User: Which surface of the target does this nanobody cover? The target is an RES family NAD+ phosphorylase from an unclassified Brevibacterium.

Target sequence: MGRDRVTLQAPSVSLDGFLSKYVRKGTRWHRAHRRTLGAWFYASGMEGRFDLPAPDGTCYVANTAEVAARELIGPDFIEQGIVSDSFLDDRVVSQIILPTEANCAKTTDKDAFKFRLSNEISSTADYELTQGWAKSFRAAGFTGIWYQPRYSPDKGRALALFGPGGVMDVECLDRRELREVVAEMIKLDVVSTSLASAYEILDEPLE

Starting nanobody: EVQLVESGGGVVQPGGSLRLSCVASRITVSTKSMAWYRQTPGNQRDWLATILSSGRTSYADSVKGRFTVSRDNAKNTVYLQMNSLRPEDTALYYCRDSNSIYWGQGTLVTVSS

The two are predicted to dock like this:
Amino acid sequence: MGRDRVTLQAPSVSLDGFLSKYVRKGTRWHRAHRRTLGAWFYASGMEGRFDLPAPDGTCYVANTAEVAARELIGPDFIEQGIVSDSFLDDRVVSQIILPTEANCAKTTDKDAFKFRLSNEISSTADYELTQGWAKSFRAAGFTGIWYQPRYSPDKGRALALFGPGGVMDVECLDRRELREVVAEMIKLDVVSTSLASAYEILDEPLE
Amino acid sequence: EVQLVESGGGVVQPGGSLRLSCVASRITVSTKSMAWYRQTPGNQRDWLATILSSGRTSYADSVKGRFTVSRDNAKNTVYLQMNSLRPEDTALYYCRDSNSIYWGQGTLVTVSS
């Protein structure tokens, strides 16, 4: 019983001096998003792991298209082995040029332990807790969070970048259908089309 | 309706060079981010290079140093200069607005001795 509880607590110590990762403007990142929307959106809906409340928001990007796709489909695919056809058809993954530099709280640093932070920040479903950490990192002066994404444990890296809520224009190098990216990782014809019931709403940090 | 016409493909020996052209109508290439892709049979299309509206360029690692994307705004045309060609560069080549997901007919490049 005790080993199945989340041990991470709300921030209780000053985050001054927390480990940082500088990310340069112009570096290449990936974001999954609805095909009818732009590639950059600071979300304030409090449905994402590190969302900030309005008038601020958080935009999420990944180091590869595959990481972006895994974070999006991961809950349903891991739990049920399926992904909705309409969900795949409605979305794309864009390779973008980071529009601003960022000084990120580096949650992957071994010394984050001194601030009583564990990998649970990236894996827990307790988003009130993780959003509390996001607020505390912003209050400490960080402009984002550098973290290990939940569904890409090896080389996956993601950024949760803080900014004013809403849409911002971003330069796009490439855009791929989400279905195409997912098909590189799993065999969709066996999983999604022959066995799936209609499955509708996936919660995502993107609007 | 936007139309992009790729041309300049052909047969070339390993080590050779080709220049591909992408002529646009109903859009102005200087205001767009324009990209080149290639596809071999049975595989997904691979992104190769993009020229941004600013004129800045970015390349996939597989072609960096061998391929150069450029444009001629007066001719509303984007180019892909391909040097030091290898048999594995044999593919159907496409150009596209980098924000689009729709494809034209492409132009075939064959590298063989």

Model: It covers a strand running from target L173 to E177, the end of the loop leading into it, R28 on another strand, and the helix residues E180 and E184. The binder's CDR2 lies over E171 and L173, CDR3 runs along C172 to E177, and framework residues reach L173, D174, R176 and the helix. Numbering is sequential along each chain, with no antibody scheme. All structures and binding effects here are model predictions, so experiments might show something different.

User: What happens with T50I, in CDR2?

Model: It is predicted to be severely damaging. Binder T50 rests against target L173 and hydrogen bonds to its backbone. Isoleucine is also branched but has no hydroxyl, and the model cannot place this candidate reliably. Losing that bond while adding bulk is a plausible cause.

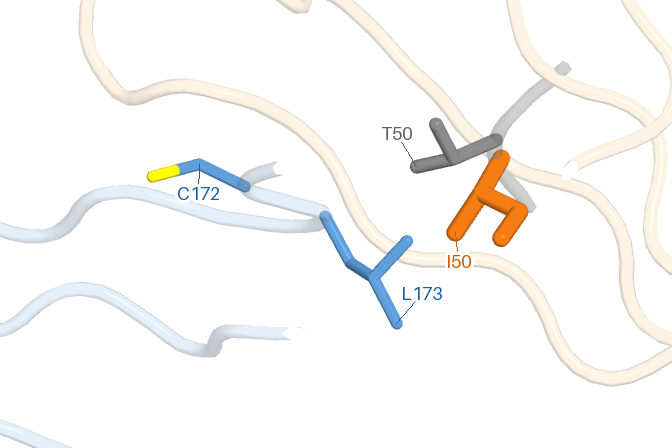
T50I beside target C172 and L173, with the old side chain in gray, the new one in orange and target residues in blue. Dashes in these pictures mark polar contacts in a single prediction; the description keeps to bonds found in a majority of the models.

User: And S98E, in CDR3?

Model: Predicted affinity falls sharply. Binder S98 hydrogen bonds to the backbone of target C172, touches L173, and pairs its own backbone with that of R175. No dependable complex emerges with glutamate. A long, charged side chain probably fits poorly where the chains run so close, especially near acidic target D174.

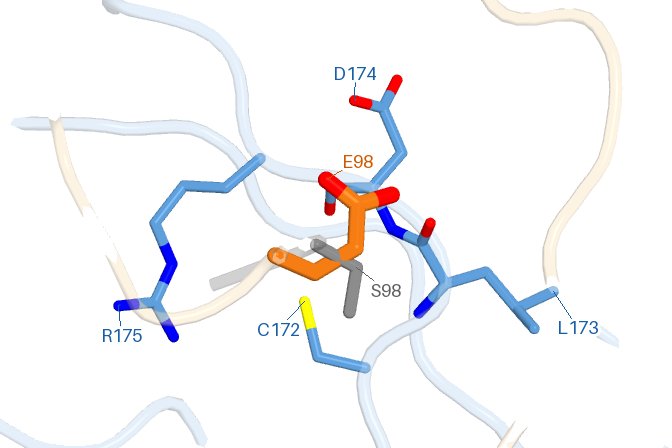
S98E laid onto the earlier design's pose, with target C172, L173, D174 and R175.

User: What about S100G, further along that loop?

Model: It comes out behind in the prediction. Binder S100 only grazes target R175, yet with glycine the binding position becomes uncertain. The contacts explain little here, though glycine may loosen a loop whose other residues need to stay aligned with the target.

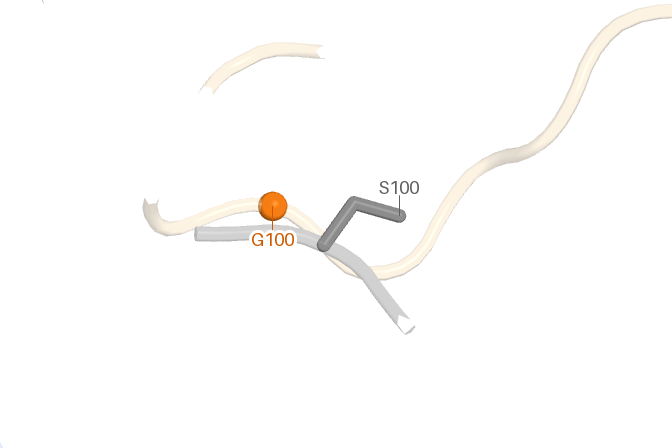
S100G, with no target residue close enough to be drawn.

User: How does N99W fare?

Model: The predicted effect is strongly negative. Binder N99, in CDR3, lies against target C172 and hydrogen bonds to R175. Tryptophan can stack with arginine in principle, but this candidate has no trustworthy pose. Its large, rigid ring may be too much for the space between those residues.

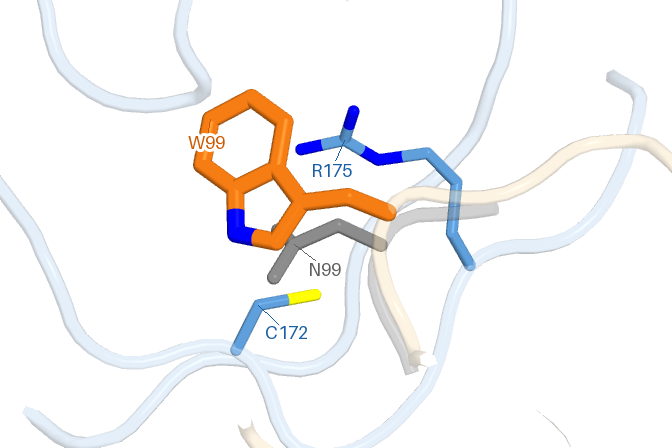
N99W laid onto the earlier design's pose, with target C172 and R175.

User: Back in CDR2, what does L52N do?

Model: It is computed to be highly unfavorable. Binder L52 nestles against target E171 and L173, and with asparagine the model finds no convincing arrangement. The two side chains are similar in size, which suggests that the nonpolar surface leucine offers to L173 is what matters.

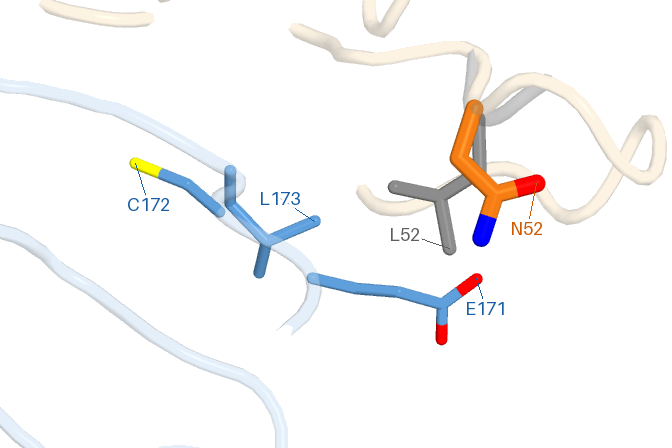
L52N laid onto the earlier design's pose, with target E171, C172 and L173.

User: What is the result for I101R, in CDR3?

Model: It comes out far behind in the prediction. Binder I101 leans on target R175 and E177. Arginine might pair with E177, but no reliable pose supports that. It would also bring a positive charge close to target R175 and R35 and replace a compact nonpolar contact, either of which could account for the result.

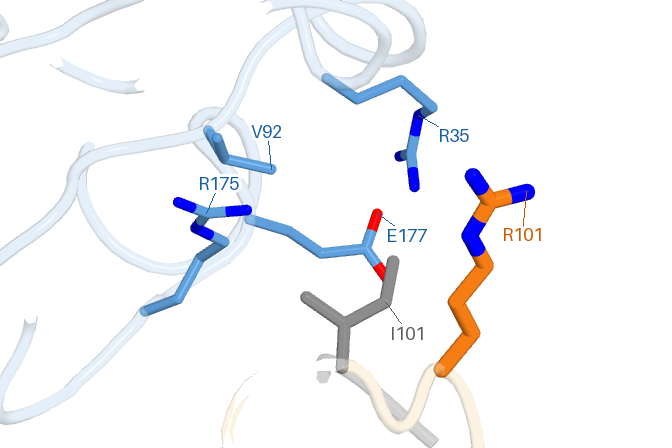
I101R laid onto the earlier design's pose, with target R35, V92, R175 and E177.

User: And the CDR2 pair T50D/L52G?

Model: Together they are predicted to be very damaging. Both original residues touch target L173, and the candidate cannot be docked with any certainty. Aspartate puts a charge beside that leucine, while glycine removes the side chain covering it and E171. The blame cannot be divided, though both positions also respond badly to the earlier single mutations.

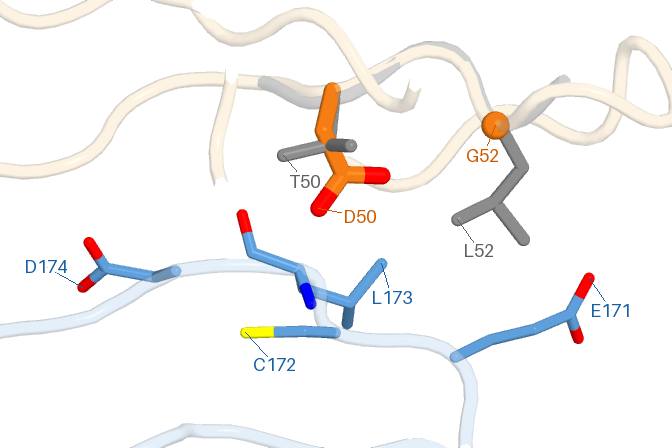
T50D/L52G laid onto the earlier design's pose, with target E171, C172, L173 and D174.

User: What does S98A give?

Model: Predicted affinity rises, and this candidate replaces the starting design as the current lead. Alanine gives up the hydrogen bond to the backbone of target C172 and the steady contact with L173, but keeps the backbone pairing with R175. The hydroxyl therefore seems dispensable. No new contact at this position explains the gain, although a methyl group may be easier to bury than a hydroxyl.

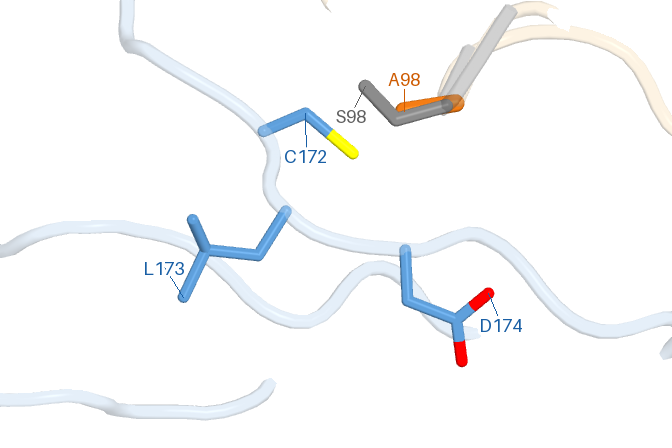
S98A beside target C172, L173 and D174.

User: Starting from that lead, how does R56K/A98N do?

Model: The pair is computed to be unfavorable. Binder position 56, in CDR2, has no lasting target contact with either side chain. N98 touches target C172, hydrogen bonds to the backbones of C172 and L173, and still bonds to R175 through its own backbone. Binder S33 and S53 gain hydrogen bonds to E171, and L52 reaches target I97.

In exchange, framework Y37 loses its packing against target D174, and Q44 loses its hydrogen bonds to R176 and the E180 backbone. The larger residue at 98 may tilt the binder away from its framework contacts, though neither mutation appears alone. Added hydrogen bonds in one place need not improve the whole interface.

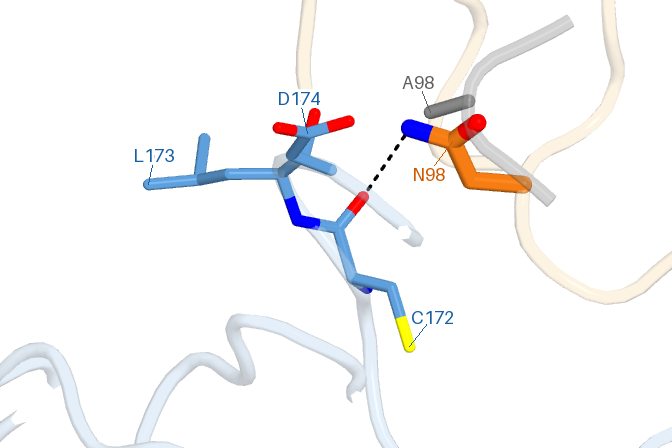
A98N beside target C172, L173 and D174.

User: What about S58Y/A98Q, one in CDR2 and one in CDR3?

Model: The predicted effect is negative. The binder adopts a different pose. Position 58 leaves target L173, and the tyrosine sits against L37, G38 and V167. Q98 gives up the backbone pairing with R175, touching P164 and hydrogen bonding to the backbones of G165 and V167 instead. Either larger side chain could be incompatible with the original fit. S98A remains the only mutation carried forward.

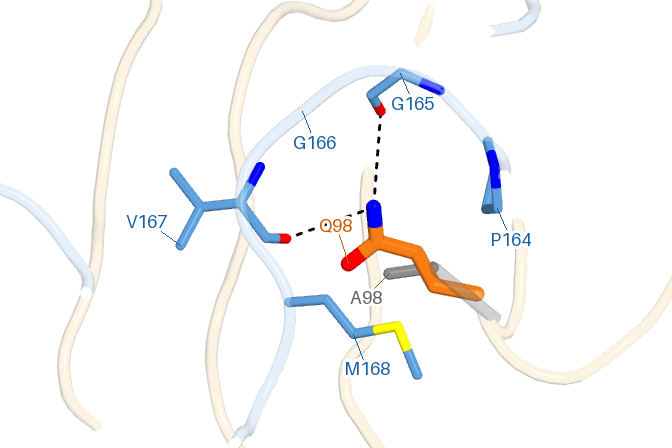
A98Q with the old binder laid onto the new pose, beside target P164, G165, G166, V167 and M168.

User: How does S53R/N99E turn out?

Model: It is predicted to be advantageous and becomes the current lead. Binder S53, in CDR2, has no steady contact, whereas R53 forms a salt bridge with target D169 and a backbone hydrogen bond to E171. Binder S54 also gains a backbone bond to E171, and S58 gains a hydrogen bond to R28.

E99 stays against target C172 and R175 but loses the hydrogen bonds that asparagine makes to R175 in the previous lead. Both new charges suit their surroundings, with arginine by an acidic loop and glutamate by an arginine, although no salt bridge appears for E99. The credit belongs to the pair.

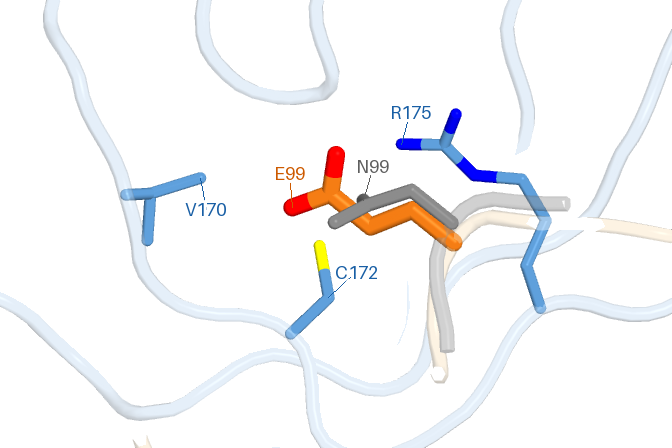
N99E beside target V170, C172 and R175.

User: What if that arginine becomes lysine, R53K?

Model: It is predicted to be tolerated, with essentially no change, and the current lead keeps R53. Lysine holds no steady target contact, so the salt bridge to D169 disappears, along with the backbone bonds from binder positions 53 and 54 to E171. Those particular bonds thus appear unnecessary for the previous gain. A positive charge near the acidic loop may be enough, or E99 may supply the benefit.

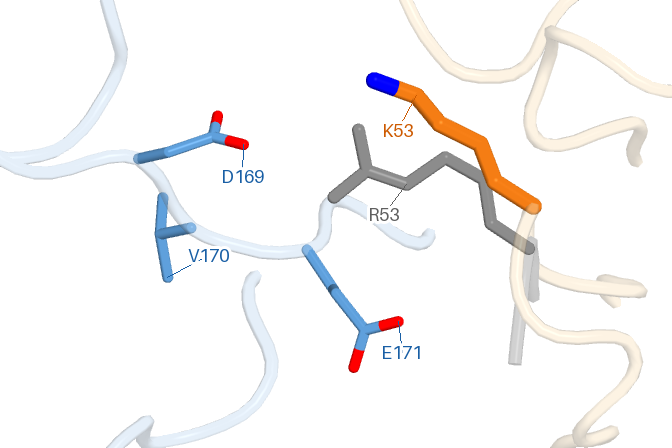
R53K beside target D169, V170 and E171.

User: What does L52Y do to the current lead?

Model: Predicted affinity falls steeply. The leucine still sits against target E171 and L173 in the lead, and tyrosine leaves the model without a credible complex. An aromatic ring offers plenty of nonpolar surface, so shape and size probably matter here as well as hydrophobicity.

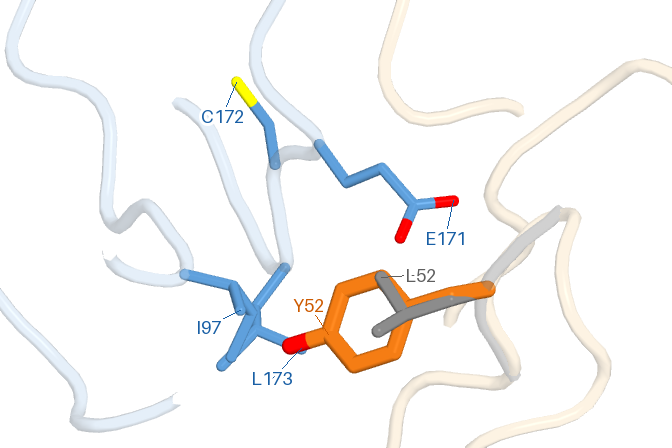
L52Y laid onto the earlier design's pose, with target I97, E171, C172 and L173.

User: And S54Y, in the same loop?

Model: It is computed to be strongly unfavorable. Binder S54 hydrogen bonds to target E171 through its backbone, and with tyrosine the binder's placement is unresolved. Losing that bond is unlikely to be the whole reason, since R53K loses it at no evident cost. The ring may crowd E171 or distort the CDR2 turn.

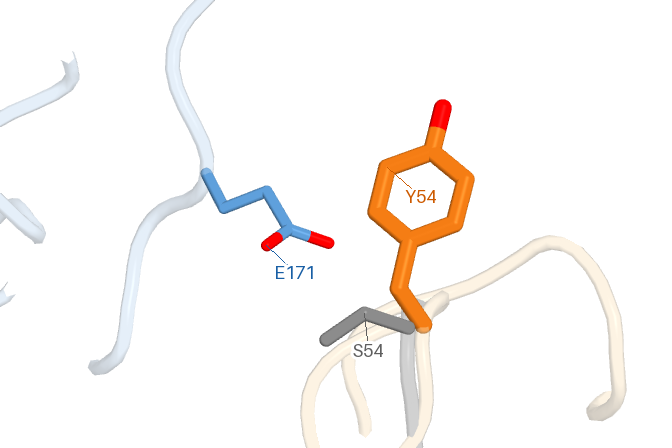
S54Y laid onto the earlier design's pose, with target E171.

User: How about L52K?

Model: This candidate comes out well behind in the prediction, by a large margin. Lysine might seem a partner for target E171, but no stable placement is found to replace leucine's contacts with E171 and L173. Taken with asparagine, tyrosine and the paired glycine mutation, it suggests that this spot needs a medium-sized aliphatic side chain.

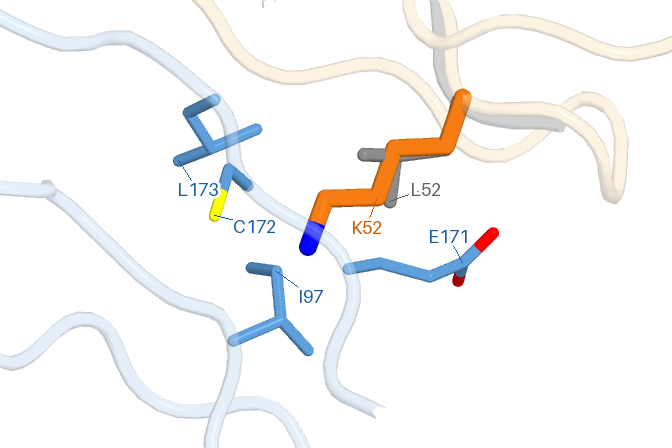
L52K laid onto the earlier design's pose, with target I97, E171, C172 and L173.

User: What is the effect of T57I, in CDR2?

Model: The predicted effect is positive, making this the current lead. Neither threonine nor isoleucine at binder position 57 makes a persistent target contact, so the contacts do not explain the gain. Isoleucine might steady the strand carrying S58 and Y59, which both hydrogen bond to target R28, but that is conjecture.

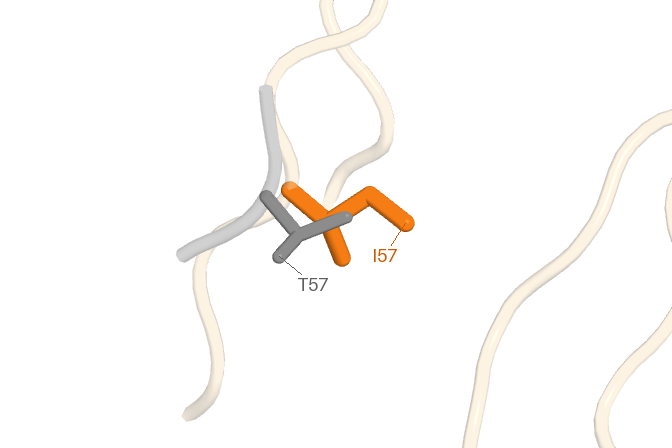
T57I, with no target residue close enough to be drawn.

User: Which design is best overall?

Model: It is S53R/T57I/S98A/N99E, which comes out far ahead of the start in the prediction and has a confidently modelled interface.

Final nanobody: EVQLVESGGGVVQPGGSLRLSCVASRITVSTKSMAWYRQTPGNQRDWLATILRSGRISYADSVKGRFTVSRDNAKNTVYLQMNSLRPEDTALYYCRDAESIYWGQGTLVTVSS

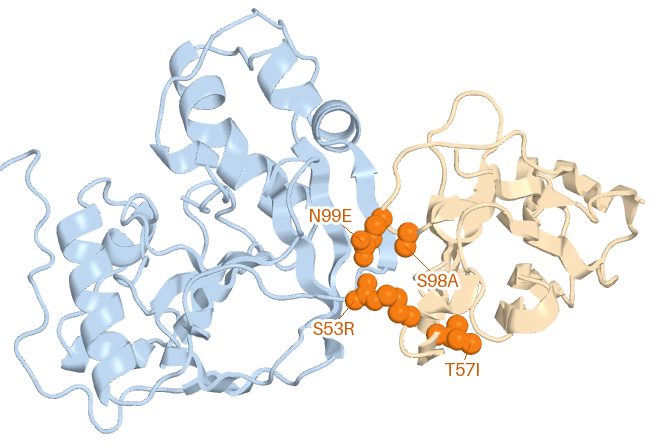
The whole final complex, with the target in pale blue, the binder in pale orange and the side chains that differ from the start as orange spheres.

User: So what does this target want from a binder?

Model: The predictions favor a close fit around target L173 and along the neighboring backbone. In the final model, binder W47, T50, L52, S58 and A98 surround L173, with W47 and T50 bonding to its backbone. Y37 and R96 hold target D174, A98 pairs with the R175 backbone, Q44 reaches R176 and the helix, and S58 and Y59 engage R28. The framework residues and R96 are never varied, so their importance is inferred from contacts alone.

The preferred side chains are threonine with its hydroxyl at binder position 50, leucine at 52, small residues at 54 and 98, with alanine best at 98, and nonpolar isoleucine at 101. Arginine or lysine at 53 near the target's acidic loop works together with glutamate at 99, and isoleucine at 57 helps without a direct contact. The predictions argue against bulky aromatics at 52, 54 and 99, polar or charged replacements at 52, longer side chains at 98, glycine at 100 and arginine at 101.